Q: What is the target?

A: A plasmid stabilization protein from Actinomycetes, possibly just one domain of it. The binder is a nanobody.

Q: Here are the starting sequences.

Target: MTVRLTDLAVRDLTEARDHYRAIGEGLESQLLDQLDRVVDRLITFPKGAPPVDGFPGVRRARMRQFPYGVFYRLDGDDILILRVVHTRRDAPELG

Nanobody: QVQLQESGGGLVQAGGSLRLSCAASGTIHKFQAMGWYRQAPGKEREFVATINSGGSTNYADSVKGRFTISRDNAKNTVYLQMNSLKPEDTAVYYCAVLWLSASGPGSAVFYWGQGTQVTVSS

Modelled complex:
């Protein structure tokens, strides 16, 4: 099982990384570590996160310690991360 | 945050072999891959090979069958074994850390190394 990111998800994560890099030391590293934990959970339990109403096949996993939802779908044996969006702004463009 | 140190470049005769190494200082995450890019004089930097944390590899068509990428997770190091070298392989080779993008490896480099020169003489 492989995890891949859309161009929009890469942009989302780059913006989040740059945001926390500017706030303080260690926060960028902690953000990336928490994304790793989400990825591990998705690989282990691909259908464990709740479906997203109005977006068939899309699920949302929460990132711990940071206010982001990880929107993804299953694509064969792969997990495709579609967006990583701040939880108060949970109306993302999913493509 | 991640520093990349390439080594193993040099001058080699056509048909010869070189092995490049790239040691990373810092954490390489599961949503990241390591890889090699190259840039010949007057040309754009181009993708060579990637390897993800699970060991899955990808190669540019121009190097398939001649180059092999591998990694040692314990040493946080990636290698590029280059066999059957051609003068067209002459370039500066860059180690990279990249996102595992669905669009392909070239659009999502996270960190670049400083590069190591490979020169293949005819």
């Amino acid at each position: 099982m492989t995890v891949r990111l859309t161009d929009l998800a890469v942009r989302d994560l780059t913006e989040a990384r740059d945001h926390y890099r500017a706030i303080g030391e260690g926060l960028e590293s902690q953000l990336l570590d928490q994304l790793d934990r989400v990825v591990d959970r998705l690989i282990t339990f691909p259908k464990g996160a709740p479906p997203v109403d109005g977006f068939p096949g899309v699920r949302r996993a929460r990132m711990r310690q940071f206010p982001y939802g990880v929107f993804y779908r299953l694509d064969g044996d792969d997990i495709l991360i579609l967006r990583v969006v701040h939880t108060r702004r949970d109306a993302p463009e999913l493509g | 945050q991640v520093q990349l140190q390439e080594s193993g470049g040099g001058l080699v005769q056509a048909g010869g072999s070189l092995r490049l190494s790239c040691a990373a200082s810092g954490t390489i995450h599961k949503f990241q891959a390591m890889g090699w890019y190259r840039q010949a004089p007057g040309k754009e930097r181009e993708f060579v090979a990637t390897i993800n944390s699970g060991g899955s590899t990808n190669y540019a068509d121009s190097v398939k069958g001649r180059f092999t990428i591998s990694r040692d997770n314990a040493k946080n190091t990636v290698y590029l074994q280059m066999n059957s070298l051609k003068p067209e392989d002459t370039a500066v080779y860059y180690c990279a850390v990249l996102w595992l993008s669905a669009s392909g490896p070239g659009s999502a480099v996270f960190y670049w190394g400083q590069g190591t020169q490979v020169t293949v003489s005819s």

Where is the site?

A: It spans the target's first strand, around R4 and L5, and helical stretches from D7 to R21 and E28 to D40. The nanobody meets it with CDR1 and CDR3, and is numbered sequentially, without an antibody scheme. All structures and binding outcomes here are computed predictions, not measurements.

Q: The first trial is N52D, in CDR2, where N52 only grazes target T2. What is the predicted consequence for engagement?

A: Probably no change. D52 makes no lasting contact, so this position seems peripheral. The parent sequence, meaning the best design so far, stays the same.

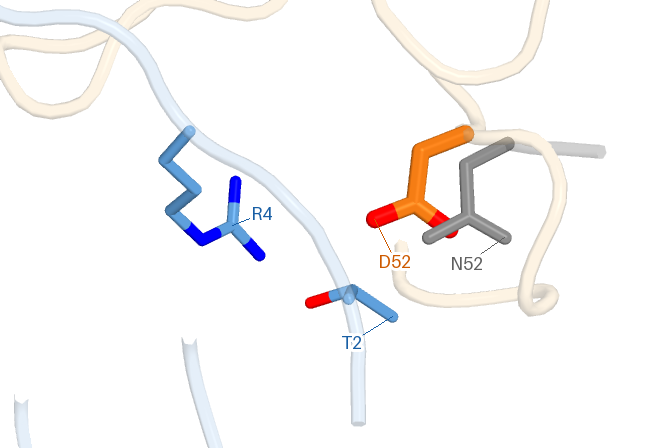
N52D near target T2 and R4, with the old side chain gray, the new one orange and target residues blue. The close-ups each come from a single predicted structure, whose polar contacts are dashed; the text goes by what most predictions agree on, which may be fewer bonds.

Q: CDR3's S101 hydrogen-bonds to target D7. Is S101M a predicted gain, loss or wash?

A: A gain, and it joins the parent sequence. M101 lies against target D7 and V10, and its backbone bonds to R4. Binder S103 also loses its bond to D7, but added nonpolar contact plausibly outweighs the polar losses.

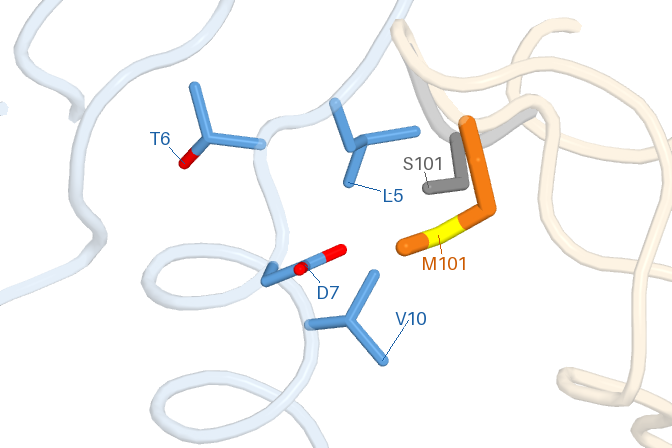
S101M with target L5, T6, D7 and V10.

Q: Next, M101F with A102S. M101 has those contacts, and A102 bonds backbone to backbone with target L5. What happens to complex formation?

A: It is predicted to be strongly disfavoured, and both swaps are dropped. No reliable binding arrangement emerges. A rigid ring or a new hydroxyl might disturb the pairing with the strand, but their effects can't be separated.

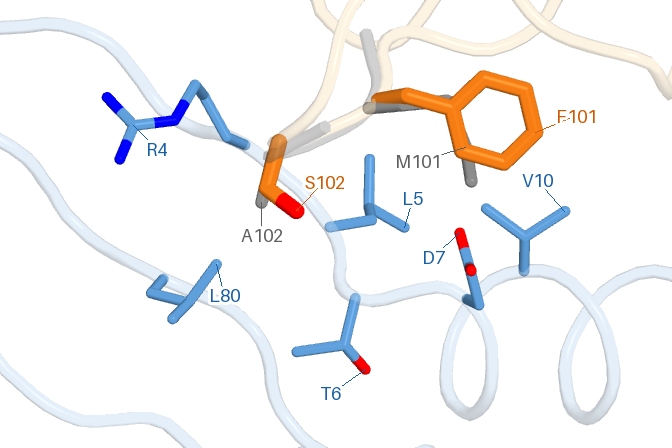
M101F and A102S with target R4, L5, D7 and V10.

Q: CDR1's F31 rests against target L32, L35 and D36, while A102 pairs with L5. What is the predicted effect of F31W with A102L?

A: Negative, strongly, so neither is kept. The complex has no dependable geometry. Both side chains grow, so crowding at either position is plausible.

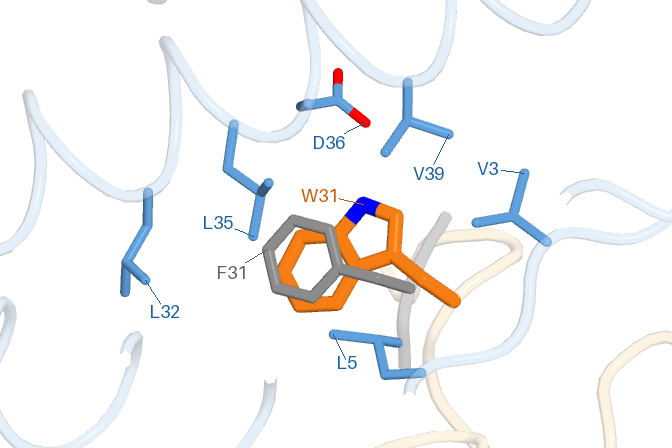
F31W with target V3, L5, L32, L35, D36 and V39.

Q: In CDR3, L100 shares a backbone bond with target L5, and F110 leans on R17 and L32. What is expected of L100V with F110D?

A: They are expected to enhance binding greatly, and both enter the parent sequence. V100 keeps the backbone bond and contacts target R4, while D110 forms a salt bridge with R17. Binder Y111 also bonds to target R21. Valine suits strands and aspartate complements arginine, so either could contribute.

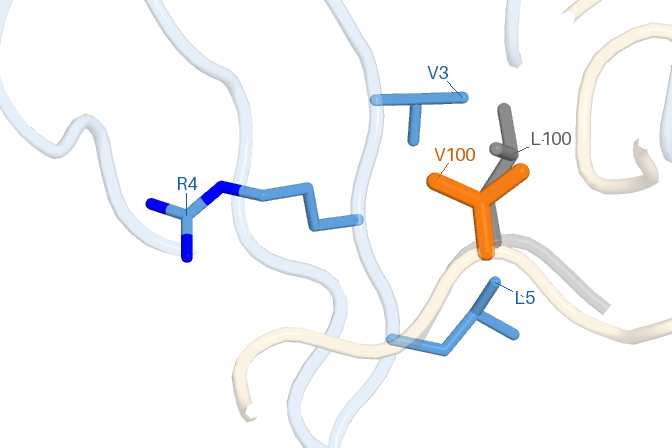
L100V with target V3, R4 and L5.

Q: CDR1's H29 touches target L32 and hydrogen-bonds to D36, while CDR3's P105 has no stable contact. Will H29Y with P105S bind worse?

A: No, better, by prediction, and both carry forward. Y29 covers target L32, D33 and D36, bonding to D33 and the backbone of S29. S105 merely brushes D7. The larger ring may help, though so might freeing the loop from proline.

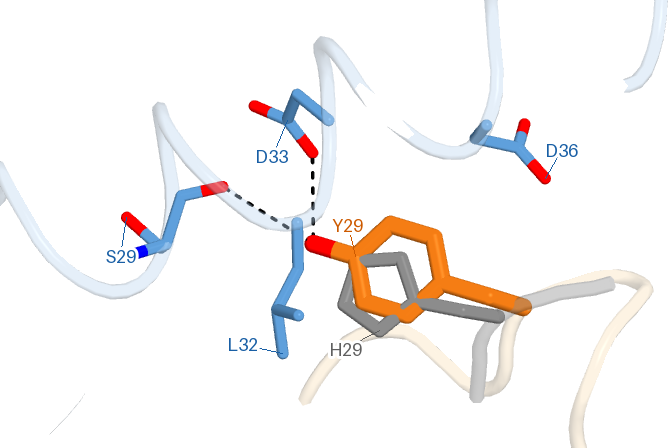
H29Y with target S29, L32, D33 and D36.

Q: Now Y29N with F31D. Y29 has those contacts, and F31 still meets target L32, L35 and D36. How does predicted engagement change?

A: It is probably much weaker, so the parent sequence stands. No trustworthy complex is found. Losing both rings removes nonpolar surface, and D31 would put a negative charge near greasy residues and target D36. Either could be responsible.

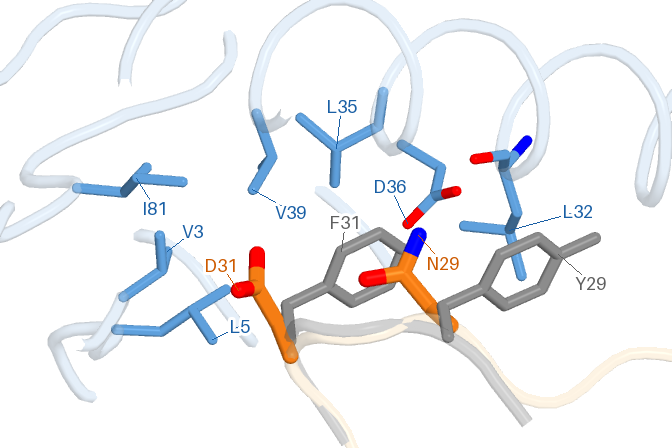
F31D and Y29N, overlaid on the parent sequence's pose, with target L5, L32, L35 and D36.

Q: CDR1's K30 salt-bridges target D36 and D40 and touches V39, while V100 meets R4 and L5. K30R with V100G: gain, loss or wash?

A: A large predicted loss, and both are discarded. R30 keeps the salt bridges, but G100 hardly reaches L5, and binder M101 loses its bond to R4. That suggests flexible glycine loosens the strand pairing, though it isn't tested alone.

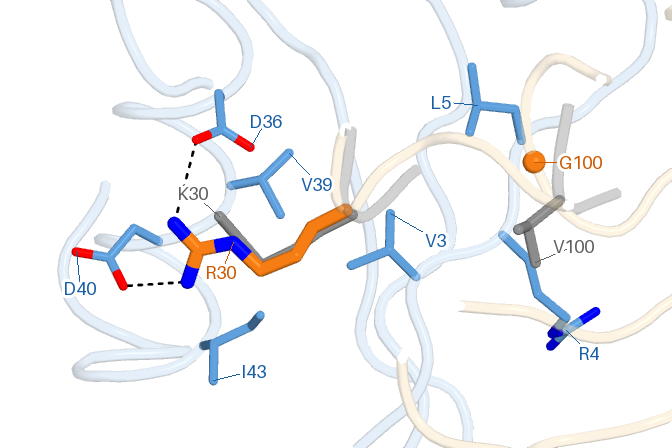
K30R and V100G with target R4, L5, D36 and D40.

Q: What about complex formation with K30H and S103Y? K30 bridges target D36 and D40, and CDR3's S103 skims R4.

A: It is predicted to be heavily disfavoured, and neither stays. H30 hydrogen-bonds to D36 but makes no salt bridge, while Y103 still only skims R4. Mostly neutral histidine may suit this acidic patch poorly, although the tyrosine could share the blame.

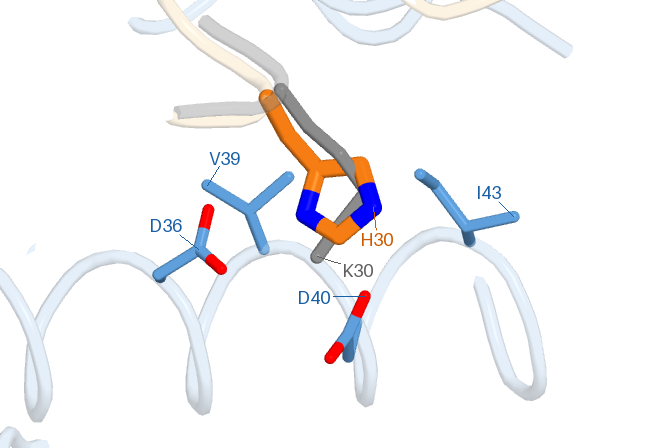
K30H with target D36, V39, D40 and I43.

Q: CDR3's W99 sits against target V10, L13 and R17. What is the predicted effect of W99M?

A: Negative, by a wide margin, so tryptophan stays. M99 makes only glancing contact with those residues. A slim chain apparently cannot fill the space the broad ring covers.

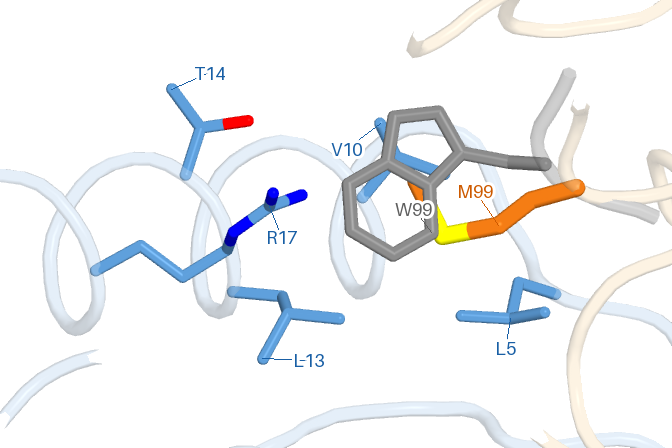
W99M with target L5, V10, L13, T14 and R17.

Q: F31 contacts target L32, L35 and D36, and N52 grazes T2. What should F31M with N52D do to binding?

A: They are expected to have essentially no effect, and aren't adopted. M31 shifts to target V3, R4, L5 and V39, while D52 again has no lasting partner. Binder Y29 loses its hydrogen bonds and K30 its bridge to D36, so gains and losses may cancel.

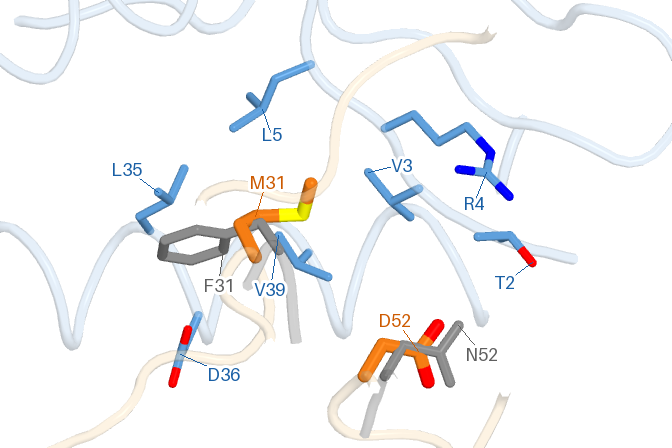
F31M and N52D with target T2, V3, R4, L5 and V39.

Q: F31L alone replaces the same ring beside target L32, L35 and D36. Will it bind worse?

A: No, it is predicted to bind better, and it joins the parent sequence. L31 nestles among target V3, L5, L35, V39 and I81. Y29 and K30 lose the same polar links as with methionine, but branched leucine also reaches L35 and I81, suggesting a better fit in this hydrophobic pocket.

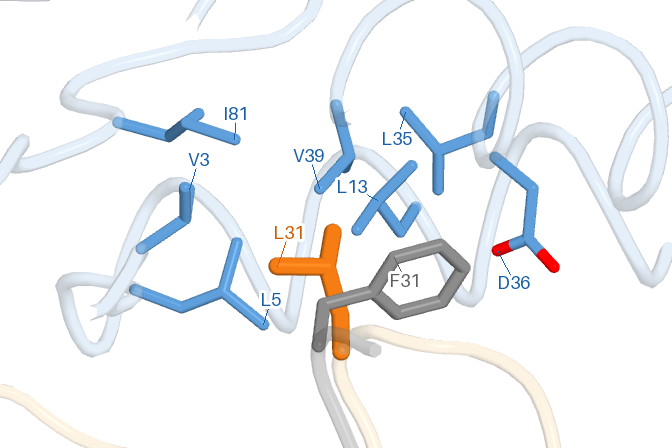
F31L with target V3, L5, L35, V39 and I81.

Q: V100 contacts target R4 and pairs with L5's backbone. What does V100I mean for engagement?

A: Probably no change, so valine remains. I100 makes the same contacts. Both residues are beta-branched and suit strands, and the extra carbon seems to add nothing.

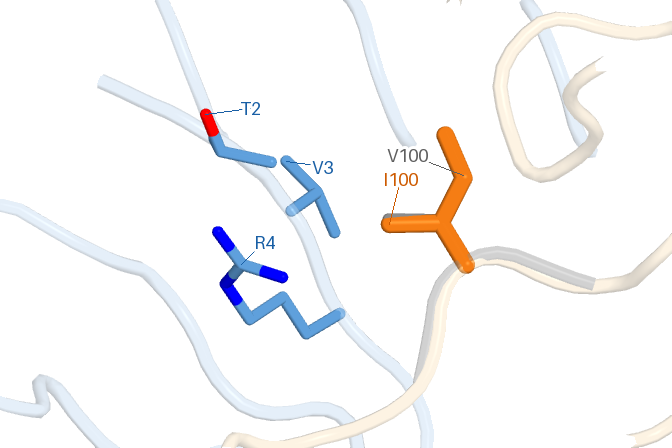
V100I with target T2, V3 and R4.

Q: D110 forms the salt bridge with target R17. Is D110S a gain, loss or wash?

A: A large predicted loss, so aspartate stays. S110 scarcely contacts R17, and binder M101 loses its hold on R4 and L5. This single swap suggests that the charge pair helps anchor CDR3.

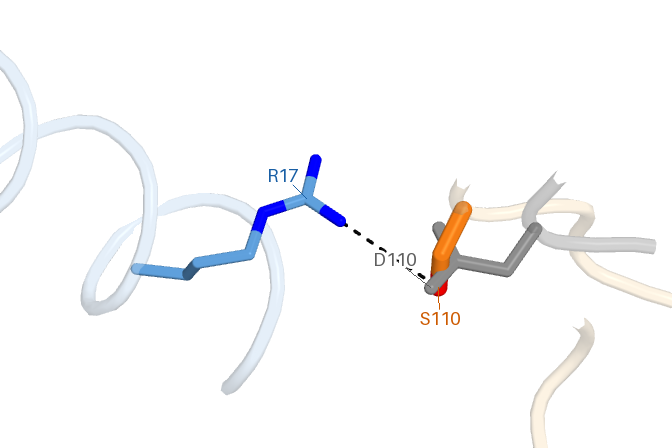
D110S with target R17.

Q: Y29 now lies along target L32, D33 and D36. How does Y29L affect complex formation?

A: It is predicted to leave it about the same, and tyrosine is retained. L29 touches only L32, while binder Y111 gains a bond to target R17. The ring appears dispensable here, perhaps because nonpolar contact with L32 suffices.

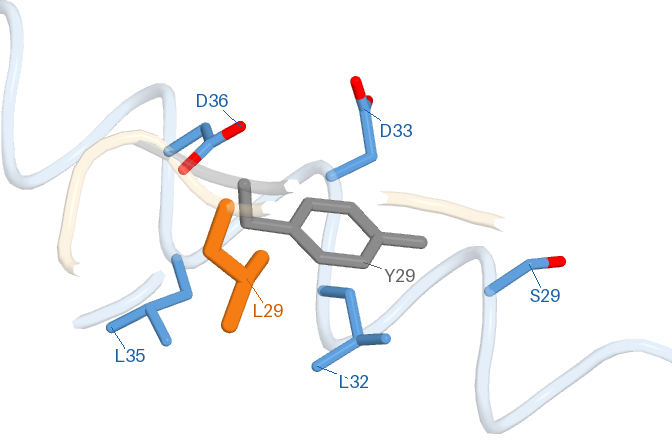
Y29L with target S29, L32, D33 and D36.

Q: Y29 meets target L32, D33 and D36, and A102 pairs with L5. What is the predicted effect of Y29F with A102I?

A: Negative, severely, and both are dropped. No convincing bound arrangement appears. Since position 29 tolerates leucine, bulky isoleucine beside the strand is the likelier cause, though that is an inference.

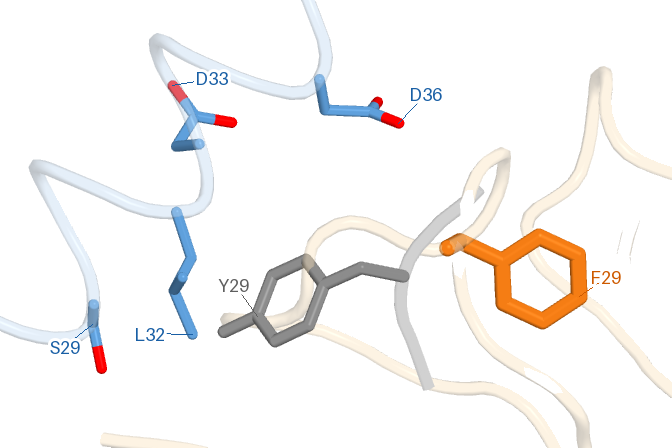
Y29F with target S29, L32, D33 and D36.

Q: Which design is best overall?

A: The parent sequence carrying H29Y, F31L, L100V, S101M, P105S and F110D. It is predicted to bind far better than the start, with a confidently modelled interface.

Final sequence: QVQLQESGGGLVQAGGSLRLSCAASGTIYKLQAMGWYRQAPGKEREFVATINSGGSTNYADSVKGRFTISRDNAKNTVYLQMNSLKPEDTAVYYCAVLWVMASGSGSAVDYWGQGTQVTVSS

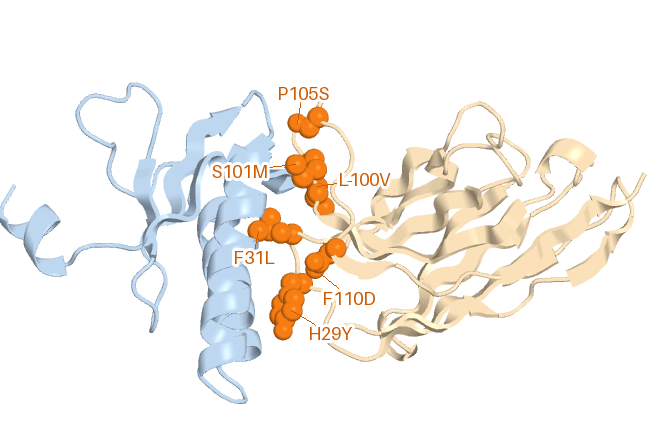
The final complex, with the target pale blue, the binder pale orange and changed side chains as orange spheres.

Q: What does this target want from a binder?

A: The predictions favor a CDR3 that pairs with the backbone of target L5, using valine or isoleucine at binder position 100, methionine at 101 and alanine at 102. They also favor broad tryptophan at 99, near target V10, and aspartate at 110, facing R17.

In CDR1, they favor leucine at 31 for the hydrophobic pocket, lysine at 30 near target D40, and tyrosine or leucine at 29 against L32.

They argue against shrinking W99 or removing D110's charge. Larger residues at 102, glycine at 100, histidine at 30, and tryptophan or aspartate at 31 also look risky, though each appears only alongside another swap.